Side-chain requirements for a minibinder against Ferrimicrobium RuvC

An exposed strand edge offers backbone hydrogen bonds to almost any partner strand, so a binder must recognize it through the side chains that surround it. On the crossover junction endodeoxyribonuclease RuvC from Ferrimicrobium, those surroundings are chemically mixed: an acidic helix, nonpolar patches, and a loop bearing histidine and arginine. All structures and outcomes here are computed, and none is measured.

Target sequence: MTVVLGVDPGLKRVGYSVLEQTNSGIGLRCAGLIATDPTVPLGERLADIFGSVDDIIREYRPSQLVLERILFAKNVTSALLVAQAVGVIKLAGARHGLEASEIGANQVKLALSGDGHASKAQMKKMVVLLLGLHRAPEPADVSDAIAIAYAHLSGDWSRS

Starting minibinder, 68 residues: MKFILKEKTKTEDGTIIYRFESPDKNAELTVYLYPDGNVWAILKFRGHANIIEFIQMKKEELEEILKQ

Computed backbone of the complex, before any changes:
């Protein structure tokens, strides 16, 4: 049995999911959103992310950690801020002996839908179908985190 | 943790929705009991940050909360 913590990194909103893989398939244990307060200093927001991820790791005891790889194509300043959150998430993992893996957004889309350029709506539908959910988790950050962990457990994309 | 039932509704498809609040109002729990017996919960609370968590729940856990 493998338990994976998947993370959609961000500063204002951090999506997370805990999935388990058994001989019978992949199941969802939980998924959620960490929302920081944009009115407080950056250092406090980073500490809040660290504490939240640390709590999640202690509660769900994952054996693996996977994050979506950041892209710097649109806004370097925003990407640098998110990179600090990534660092804090990786630090929380390291304190529990978890080495973080990274996976690209197109790799996640390809793994779930067969289309590396699938829309957000299509990805949400695939998460619902593959995990047998009664409703799509909201906001999209949560379903994105589920997709990240699911793609990691699928195995085909971990070495790209 | 103790939860106080605030609302119970039923949708057209037969889903029962329970809305709970903790006594200190620090946490809100919404539980969906689907016609097929599956139970899902949304827990909103303040930890280090504001957290919204989606949890698959056992029917027995819902029954325990309702006994309070």
């Amino acid at each position: 049995m493998t338990v994976v913590l998947g993370v959609d990194p961000g500063l204002k909103r951090v999506g997370y999911s805990v999935l388990e893989q058994t001989n019978s398939g992949i199941g969802l244990r939980c998924a959620g959103l960490i929302a920081t307060d944009p009115t407080v200093p950056l250092g406090e927001r980073l500490a809040d992310i660290f504490g939240s991820v640390d709590d999640i790791i202690r509660e769900y005891r994952p054996s693996q950690l996977v994050l979506e790889r950041i892209l710097f194509a649109k806004n370097v300043t925003s990407a640098l801020l998110v990179a600090q959150a990534v660092g804090v998430i990786k630090l929380a993992g390291a304190r529990h002996g978890l080495e973080a893996s990274e996976i690209g957004a197109n790799q996640v889309k390809l793994a779930l839908s067969g289309d590396g350029h699938a829309s957000k709506a299509q990805m949400k539908k695939m998460v619902v179908l593959l995990l047998g959910l009664h409703r799509a988790p909201e906001p999209a950050d949560v379903s994105d985190a589920i997709a990240i962990a699911y793609a990691h457990l699928s195995g085909d994309w971990s070495r790209s | 943790m103790k939860f106080i039932l605030k609302e119970k509704t039923k949708t057209e498809d037969g889903t029962i929705i329970y809305r709970f609040e903790s006594p200190d109002k620090n946490a809100e729990l919404t539980v969906y009991l689907y016609p097929d017996g599956n139970v899902w919960a949304i827990l909103k609370f303040r930890g280090h940050a504001n957290i919204i968590e989606f949890i698959q729940m056992k029917k027995e856990e819902l029954e325990e909360i309702l006994k309070q």

In the starting model, binder strand 5 pairs with the backbone of target Ala31, Leu33 and Ala35. Binder His48 meets the acidic helix at target Asp55, and binder Glu53 hydrogen-bonds to target Tyr16 and Tyr60. Binder strands 3 and 4 face the target loop around His134 and Arg135. Each mutant is built on and compared with the baseline, the best design up to that point.

Swapped into the starting design, Asn50Leu, Ile52Thr and Phe54Tyr boost predicted binding. All three positions lie on strand 5 and keep their backbone pairing. Thr52 gives up packing against target Leu33, while Tyr54 retains target Pro137 but loses side-chain contact with Ala31, Glu138 and Val142. This thinner packing does not explain the gain. The three mutations are carried forward together.

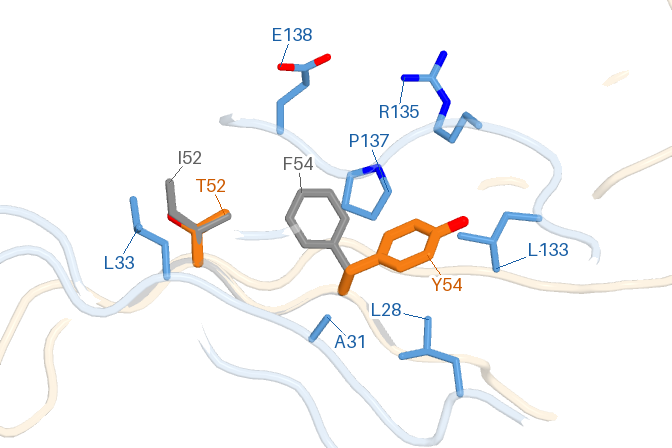
Phe54Tyr and Ile52Thr near target Ala31, Leu33 and Pro137, with old side chains gray, new ones orange and target residues blue. These views use one predicted model apiece and draw its polar contacts as dashes; the discussion ignores those that don't recur across predictions.

Trp40Tyr and Ala49Gln are evaluated next, and the mutant is predicted to bind far more loosely than the baseline. Trp40, on strand 4, had rested against target Leu28 and Leu133, while the loop residue Ala49 only grazed the target. The mutant cannot be placed reliably on RuvC, so no new contacts are available to explain the loss.

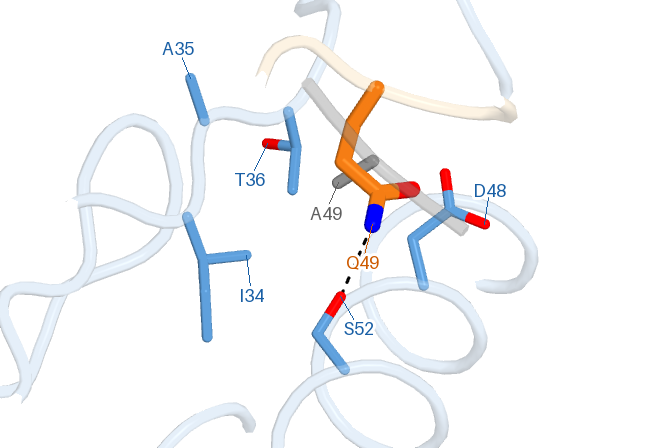
Ala49Gln near target Ile34, Asp48 and Ser52.

Modelling Asn38Thr, Lys44Ile and Glu60Ser suggests essentially unchanged binding. On strand 4, Thr38 hydrogen-bonds to target His134 where asparagine had packed against it, perhaps an even exchange. Binder positions 44, on the same strand, and 60, in the helix, make no lasting target contact before or after. The baseline stays.

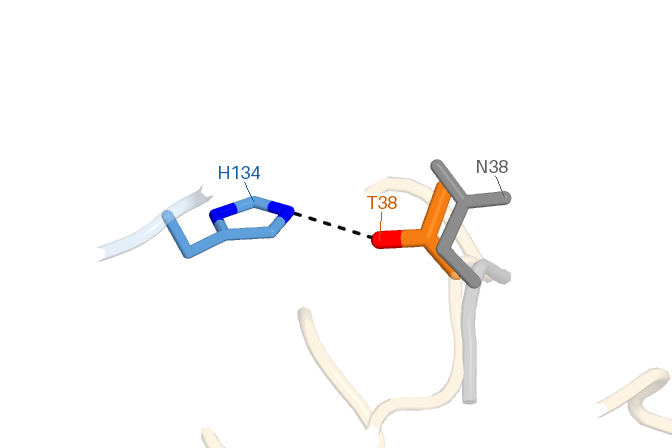
Asn38Thr beside target His134.

Introduced into the baseline, Tyr34Lys and Tyr54Ser severely impair predicted binding. Lys34, on strand 3, loses the tyrosine's contact with target His134. Ser54 keeps the backbone bond to target Ala31 but no longer covers Pro137. Removing these rings from the target loop probably costs buried surface, although the share of each mutation is unknown.

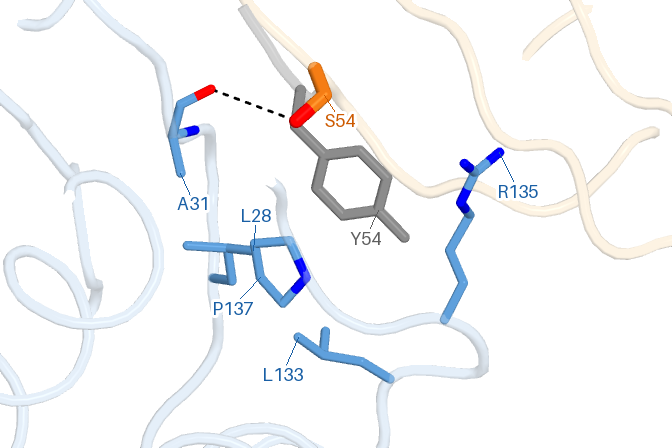
Tyr54Ser near target Ala31 and Pro137.

With Trp40Asp and Ala49Val, the resulting design is expected to be a much looser binder. The short Asp40 leaves target Leu28 and Leu133 and only brushes His134 and Arg135. Val49 gains packing against target Ile34, Thr36 and Asp48, and binder Gln56 gains a backbone bond to target Arg29. However, binder His48 loses its hold on the acidic helix, possibly displaced by its bulkier neighbor.

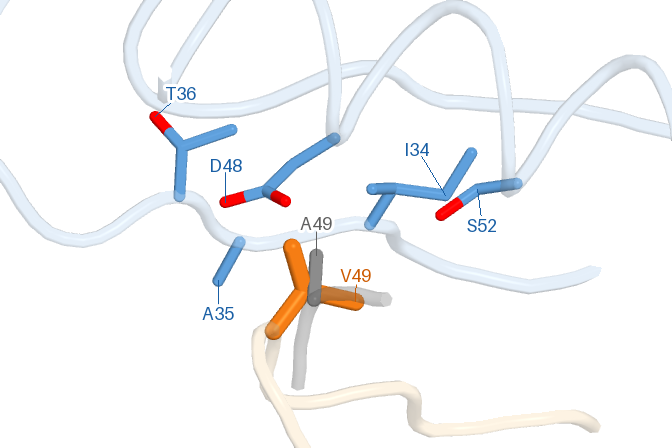
Ala49Val near target Ile34, Thr36 and Asp48.

The calculation for Ile65Leu and Lys67Asn suggests about the same binding as the baseline. Both positions are in the binder helix and lack persistent target contact with either side chain, which is consistent with a neutral result. Neither mutation is retained.

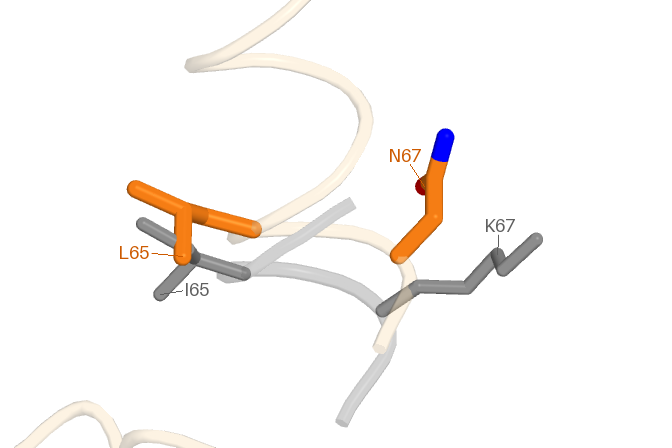
Ile65Leu and Lys67Asn, with no target residue close enough to draw.

Placed in the baseline, Trp40Glu, Phe45Thr and Leu50Glu sharply weaken predicted binding. Glu40 trades nonpolar packing for hydrogen bonds to the backbone of target His134 and Arg135. Glu50 preserves the strand pairing, and position 45, on strand 4, remains out of contact. The interface shows no clear cause. Thr45 might weaken the binder's fold, or Glu50 might bring unwelcome charge toward the acidic helix, but this mutant isolates neither.

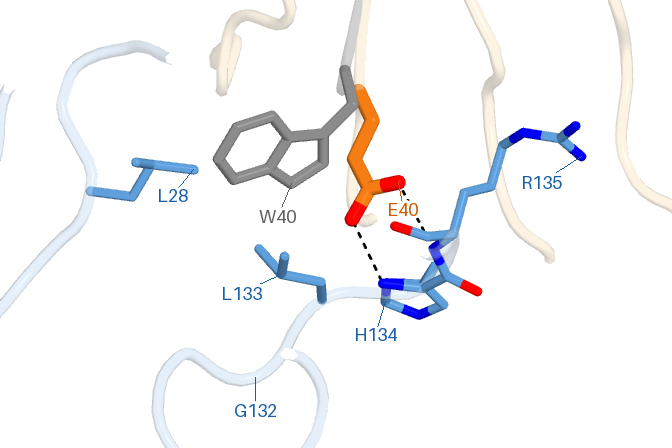
Trp40Glu near target Leu133, His134 and Arg135.

The pair His48Asn and Gln56Val yields a binder predicted to be looser than the baseline. In its loop, Asn48 keeps the histidine's contacts with target Asp48, Gly51 and Asp55 and adds a hydrogen bond to the Gly51 backbone. Val56, on strand 5, gains packing against target Leu28 and a backbone bond to Arg29. Since contacts are only added, they leave the decline unexplained.

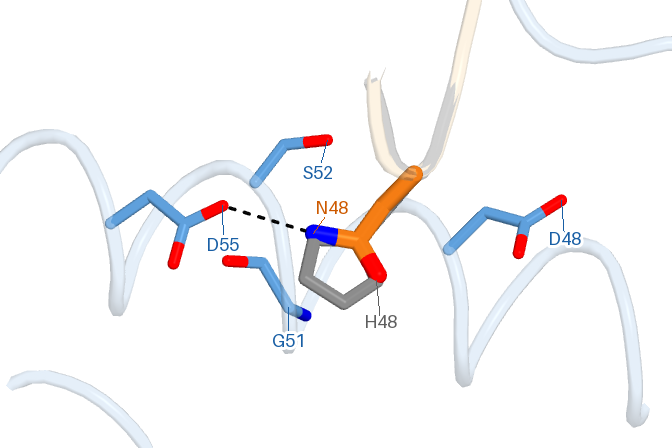
His48Asn near target Asp48, Gly51 and Asp55.

Modelling Tyr34Phe and His48Glu suggests far poorer binding, and no dependable arrangement of the complex emerges. Glutamate would put a negative charge where histidine had met target Asp48 and Asp55, so repulsion is a plausible cause. An effect of removing the hydroxyl from binder Tyr34, beside target His134, cannot be excluded.

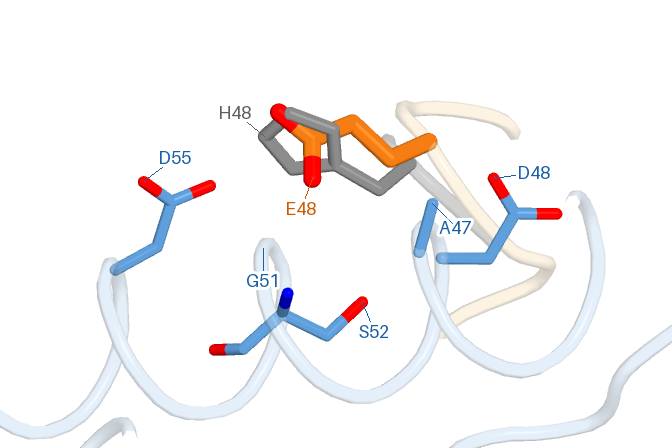
His48Glu near target Asp48, Ser52 and Asp55.

Swapped into the baseline, Ile17Val and Trp40Glu improve predicted binding, and both are kept. Position 17, on strand 2, stays clear of the target. Glu40 gives up target Leu28 and Leu133, lies against His134 and hydrogen-bonds to the backbone of His134 and Arg135, where amide groups are natural partners for a carboxylate. Binder Tyr34 now reaches target Arg135, and binder Gln56 engages target Leu28 and the Arg29 backbone. The earlier loss with Trp40Glu therefore probably depended on its accompanying mutations.

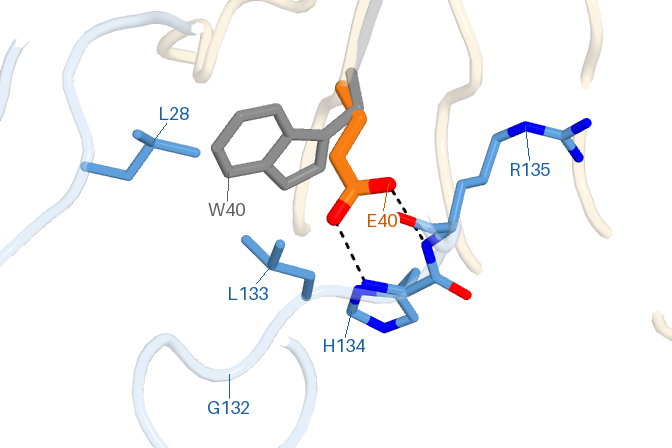
Trp40Glu near target Leu28, His134 and Arg135.

When Glu40Asp, Ile42Val and Gln56His are evaluated, the mutant is predicted to bind far more loosely. Asp40 keeps the charge but loses the hydrogen bonds to the target loop, apparently because it is one methylene too short. His56 loses the backbone bond to target Arg29, and Val42, on strand 4, loses a marginal contact with target Arg135. Both Asp40 mutants fare badly, though neither isolates that residue.

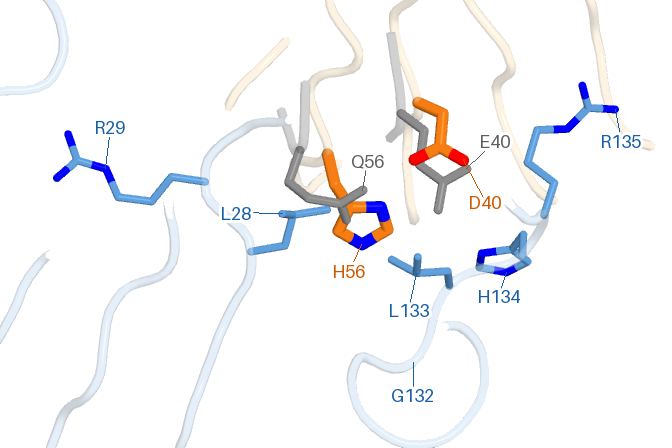
Glu40Asp and Gln56His near target Arg29, His134 and Arg135.

The calculation for Val31Ala, Leu43Lys and Gln56Tyr suggests better binding. Tyr56 keeps the backbone bond to target Arg29 and extends its packing from Leu28 to Arg29, Cys30 and Leu133, while binder Tyr34 and Asn38 lose some contact with the target loop. Binder positions 31 and 43, on strands 3 and 4, do not engage the target. A broad ring over this largely nonpolar patch is a plausible source of the gain, but it is not tested alone. All three mutations enter the baseline.

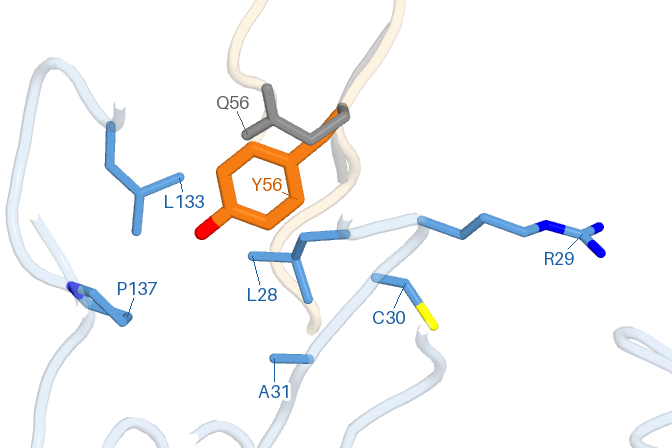
Gln56Tyr near target Leu28, Arg29, Cys30 and Leu133.

Introduced together, Glu53Ser and Tyr54Phe greatly impair predicted binding. On strand 5, Ser53 still hydrogen-bonds to target Tyr16 but loses the bond to Tyr60 and the glutamate's packing against Tyr16, Cys30 and Tyr60. In the current baseline, Tyr54 lies against target Ala31, Pro137 and Val142 and hydrogen-bonds to the Glu138 backbone. Phenylalanine preserves that packing but has no hydroxyl for the bond. Binder Ile51 also loses target Ile34, suggesting a less well seated strand.

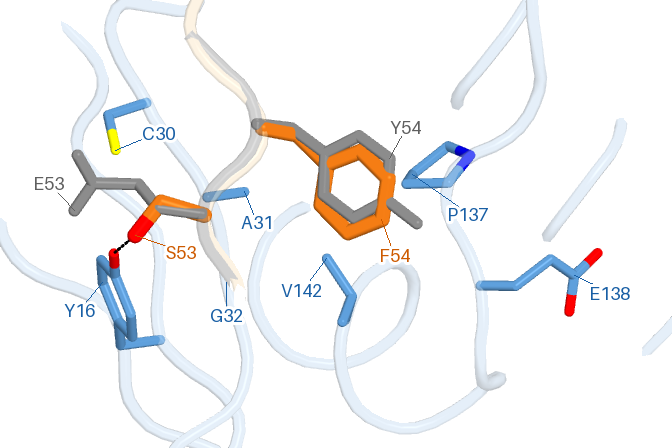
Tyr54Phe and Glu53Ser near target Tyr16, Cys30, Pro137 and Glu138.

With Leu50Val and Tyr54Leu, the design is expected to bind more loosely than the baseline. Backbone pairing survives at both positions, but the Leu54 side chain touches only target Pro137, without the wider packing or the bond to Glu138. A nonpolar side chain alone seems insufficient here, although Val50 may also contribute.

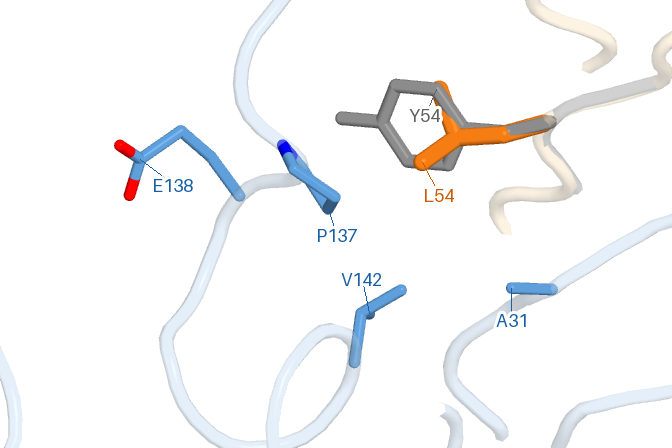
Tyr54Leu near target Pro137, Glu138 and Val142.

Modelling Tyr32Gln, Glu40His and Leu50Met suggests poorer binding. Gln32, on strand 3, replaces packing against target Arg135 with a hydrogen bond, and Met50 keeps its backbone pairing. His40 rests against target Leu133 and His134 but lacks the glutamate's bonds to the loop backbone, and binder Tyr56 loses packing against target Arg29. The new contacts apparently do not repay those lost.

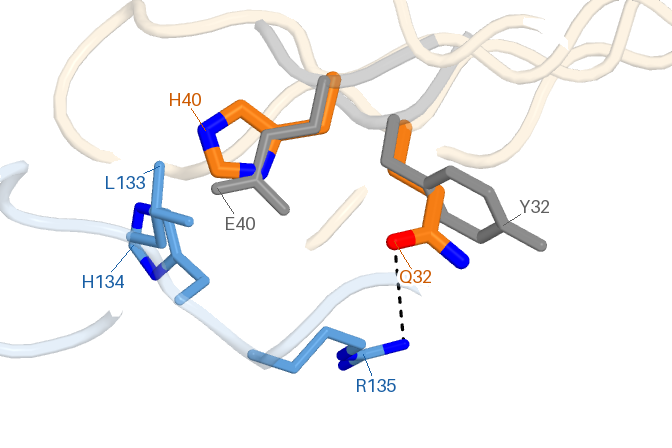
Glu40His and Tyr32Gln near target Leu133, His134 and Arg135.

Placed in the baseline, Asp36Thr, Ile42Asp and Glu53Asn strongly reduce predicted binding. Asp42 gains a salt bridge to target Arg135, but the loop residue Thr36 loses the hydrogen bond to target His134. Asn53, like serine, keeps only the bond to target Tyr16. Binder Tyr54 shifts from target Ala31 and Pro137 toward Leu28 and Leu133, and binder Ile51 leaves target Ile34. The new ion pair appears unable to offset this disruption.

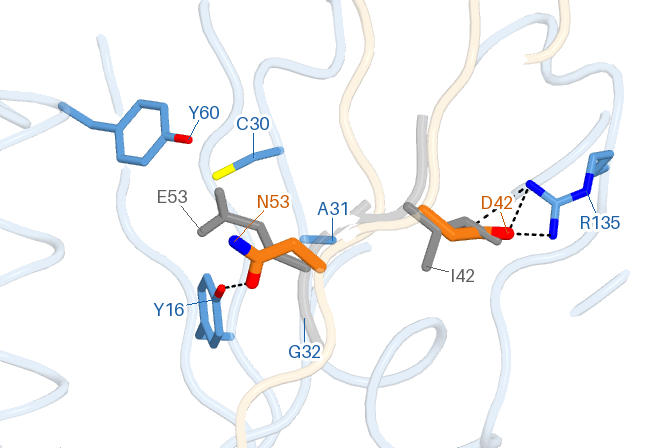
Glu53Asn and Ile42Asp near target Tyr16, Tyr60 and Arg135.

The pair His48Lys and Glu53Trp gives a binder predicted to be far looser. By charge alone both look attractive, since lysine complements the acidic helix and tryptophan removes a negative charge near target Glu59. Yet Lys48 only skims target Asp48 and loses Gly51 and Asp55. Trp53 lies against target Tyr16 and Glu59 without hydrogen-bonding to either Tyr16 or Tyr60. Shape and hydrogen-bond geometry seem to matter more here than net charge.

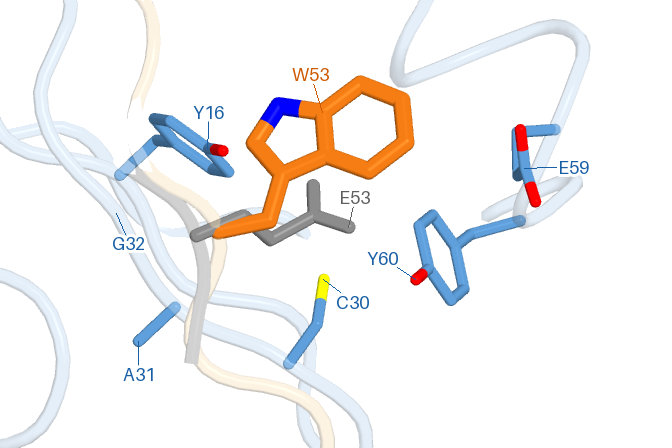
Glu53Trp near target Tyr16, Glu59 and Tyr60.

The calculation for Asn38Val and Tyr54Phe suggests weaker binding. Val38 makes fuller contact with target His134, but Phe54 leaves target Pro137, Glu138 and Val142 for Leu28. Binder Tyr56 also loses target Arg29 and Cys30. Phenylalanine packs differently in its two mutants, but in both it lacks the bond to target Glu138, which points to a role for the tyrosine hydroxyl.

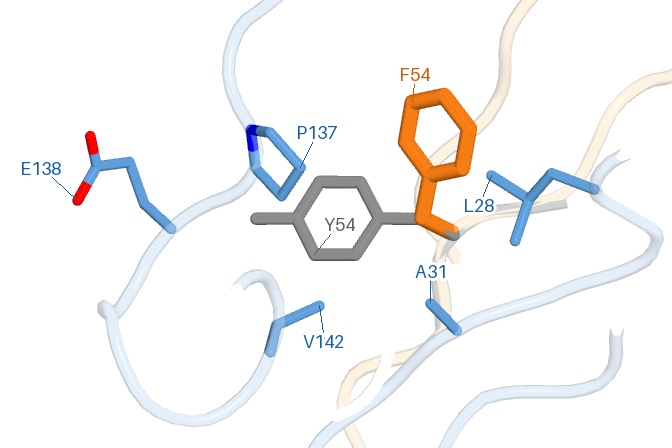
Tyr54Phe near target Leu28, Pro137 and Glu138.

Swapped into the baseline, Tyr34Asn, His48Asn and Tyr54Asp severely impair predicted binding. Asn34 stays against target His134 and adds a hydrogen bond to Arg135, while Asn48 again preserves the helix contacts. Asp54 retains only its backbone bond to target Ala31. Replacing a ring with a carboxylate beside nonpolar residues and target Glu138 is a likely liability, though the other mutations may share the cost.

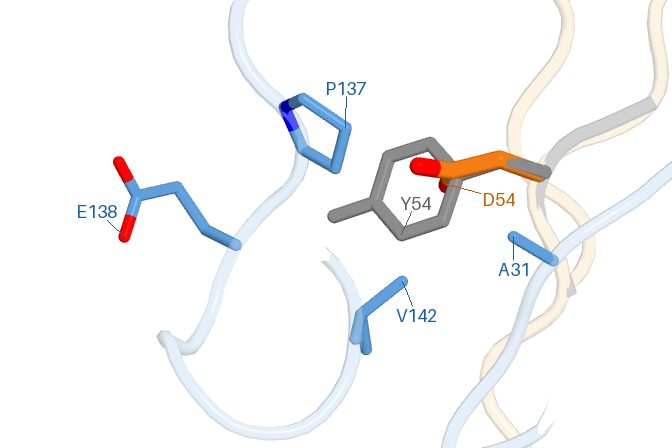
Tyr54Asp near target Ala31, Pro137, Glu138 and Val142.

The best design overall carries Ile17Val, Val31Ala, Trp40Glu, Leu43Lys, Asn50Leu, Ile52Thr, Phe54Tyr and Gln56Tyr. It is predicted to bind far better than the starting design, and its interface is modelled with confidence.

Final sequence: MKFILKEKTKTEDGTIVYRFESPDKNAELTAYLYPDGNVEAIKKFRGHALITEYIYMKKEELEEILKQ

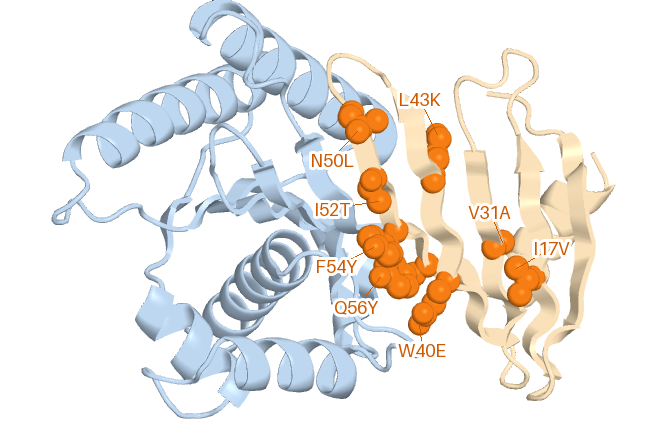
The whole final complex, with the target pale blue, the binder pale orange and side chains that differ from the start as orange spheres.

The predictions favor a binder whose positions 50, 52, 54 and 56 pair with the backbone of target Ala35, Leu33, Ala31 and Arg29. Along that strand, they favor tyrosine at 54, to cover target Pro137 and Val142 and bond to the Glu138 backbone, and tyrosine at 56, to cover target Leu28, Cys30 and Leu133. Glutamate is preferred at 53, where it bridges target Tyr16 and Tyr60 despite a nearby like charge, while binder Ile51 packs against target Tyr16 and Ile34.

Beside the strand, the models favor histidine at binder position 48 against the acidic helix, and glutamate at 40, which is long enough to reach the backbone of target His134 and Arg135. Binder Tyr32, Tyr34 and Asp36 support the hold on that loop.

The predictions disfavor small or aliphatic residues at binder position 54, aspartate at 40, larger residues at 49, and every replacement tried for His48 or Glu53. Because the mutations come in groups, these preferences are inferred from recurring patterns. Across those patterns, an added contact or a complementary charge does not by itself ensure better predicted binding.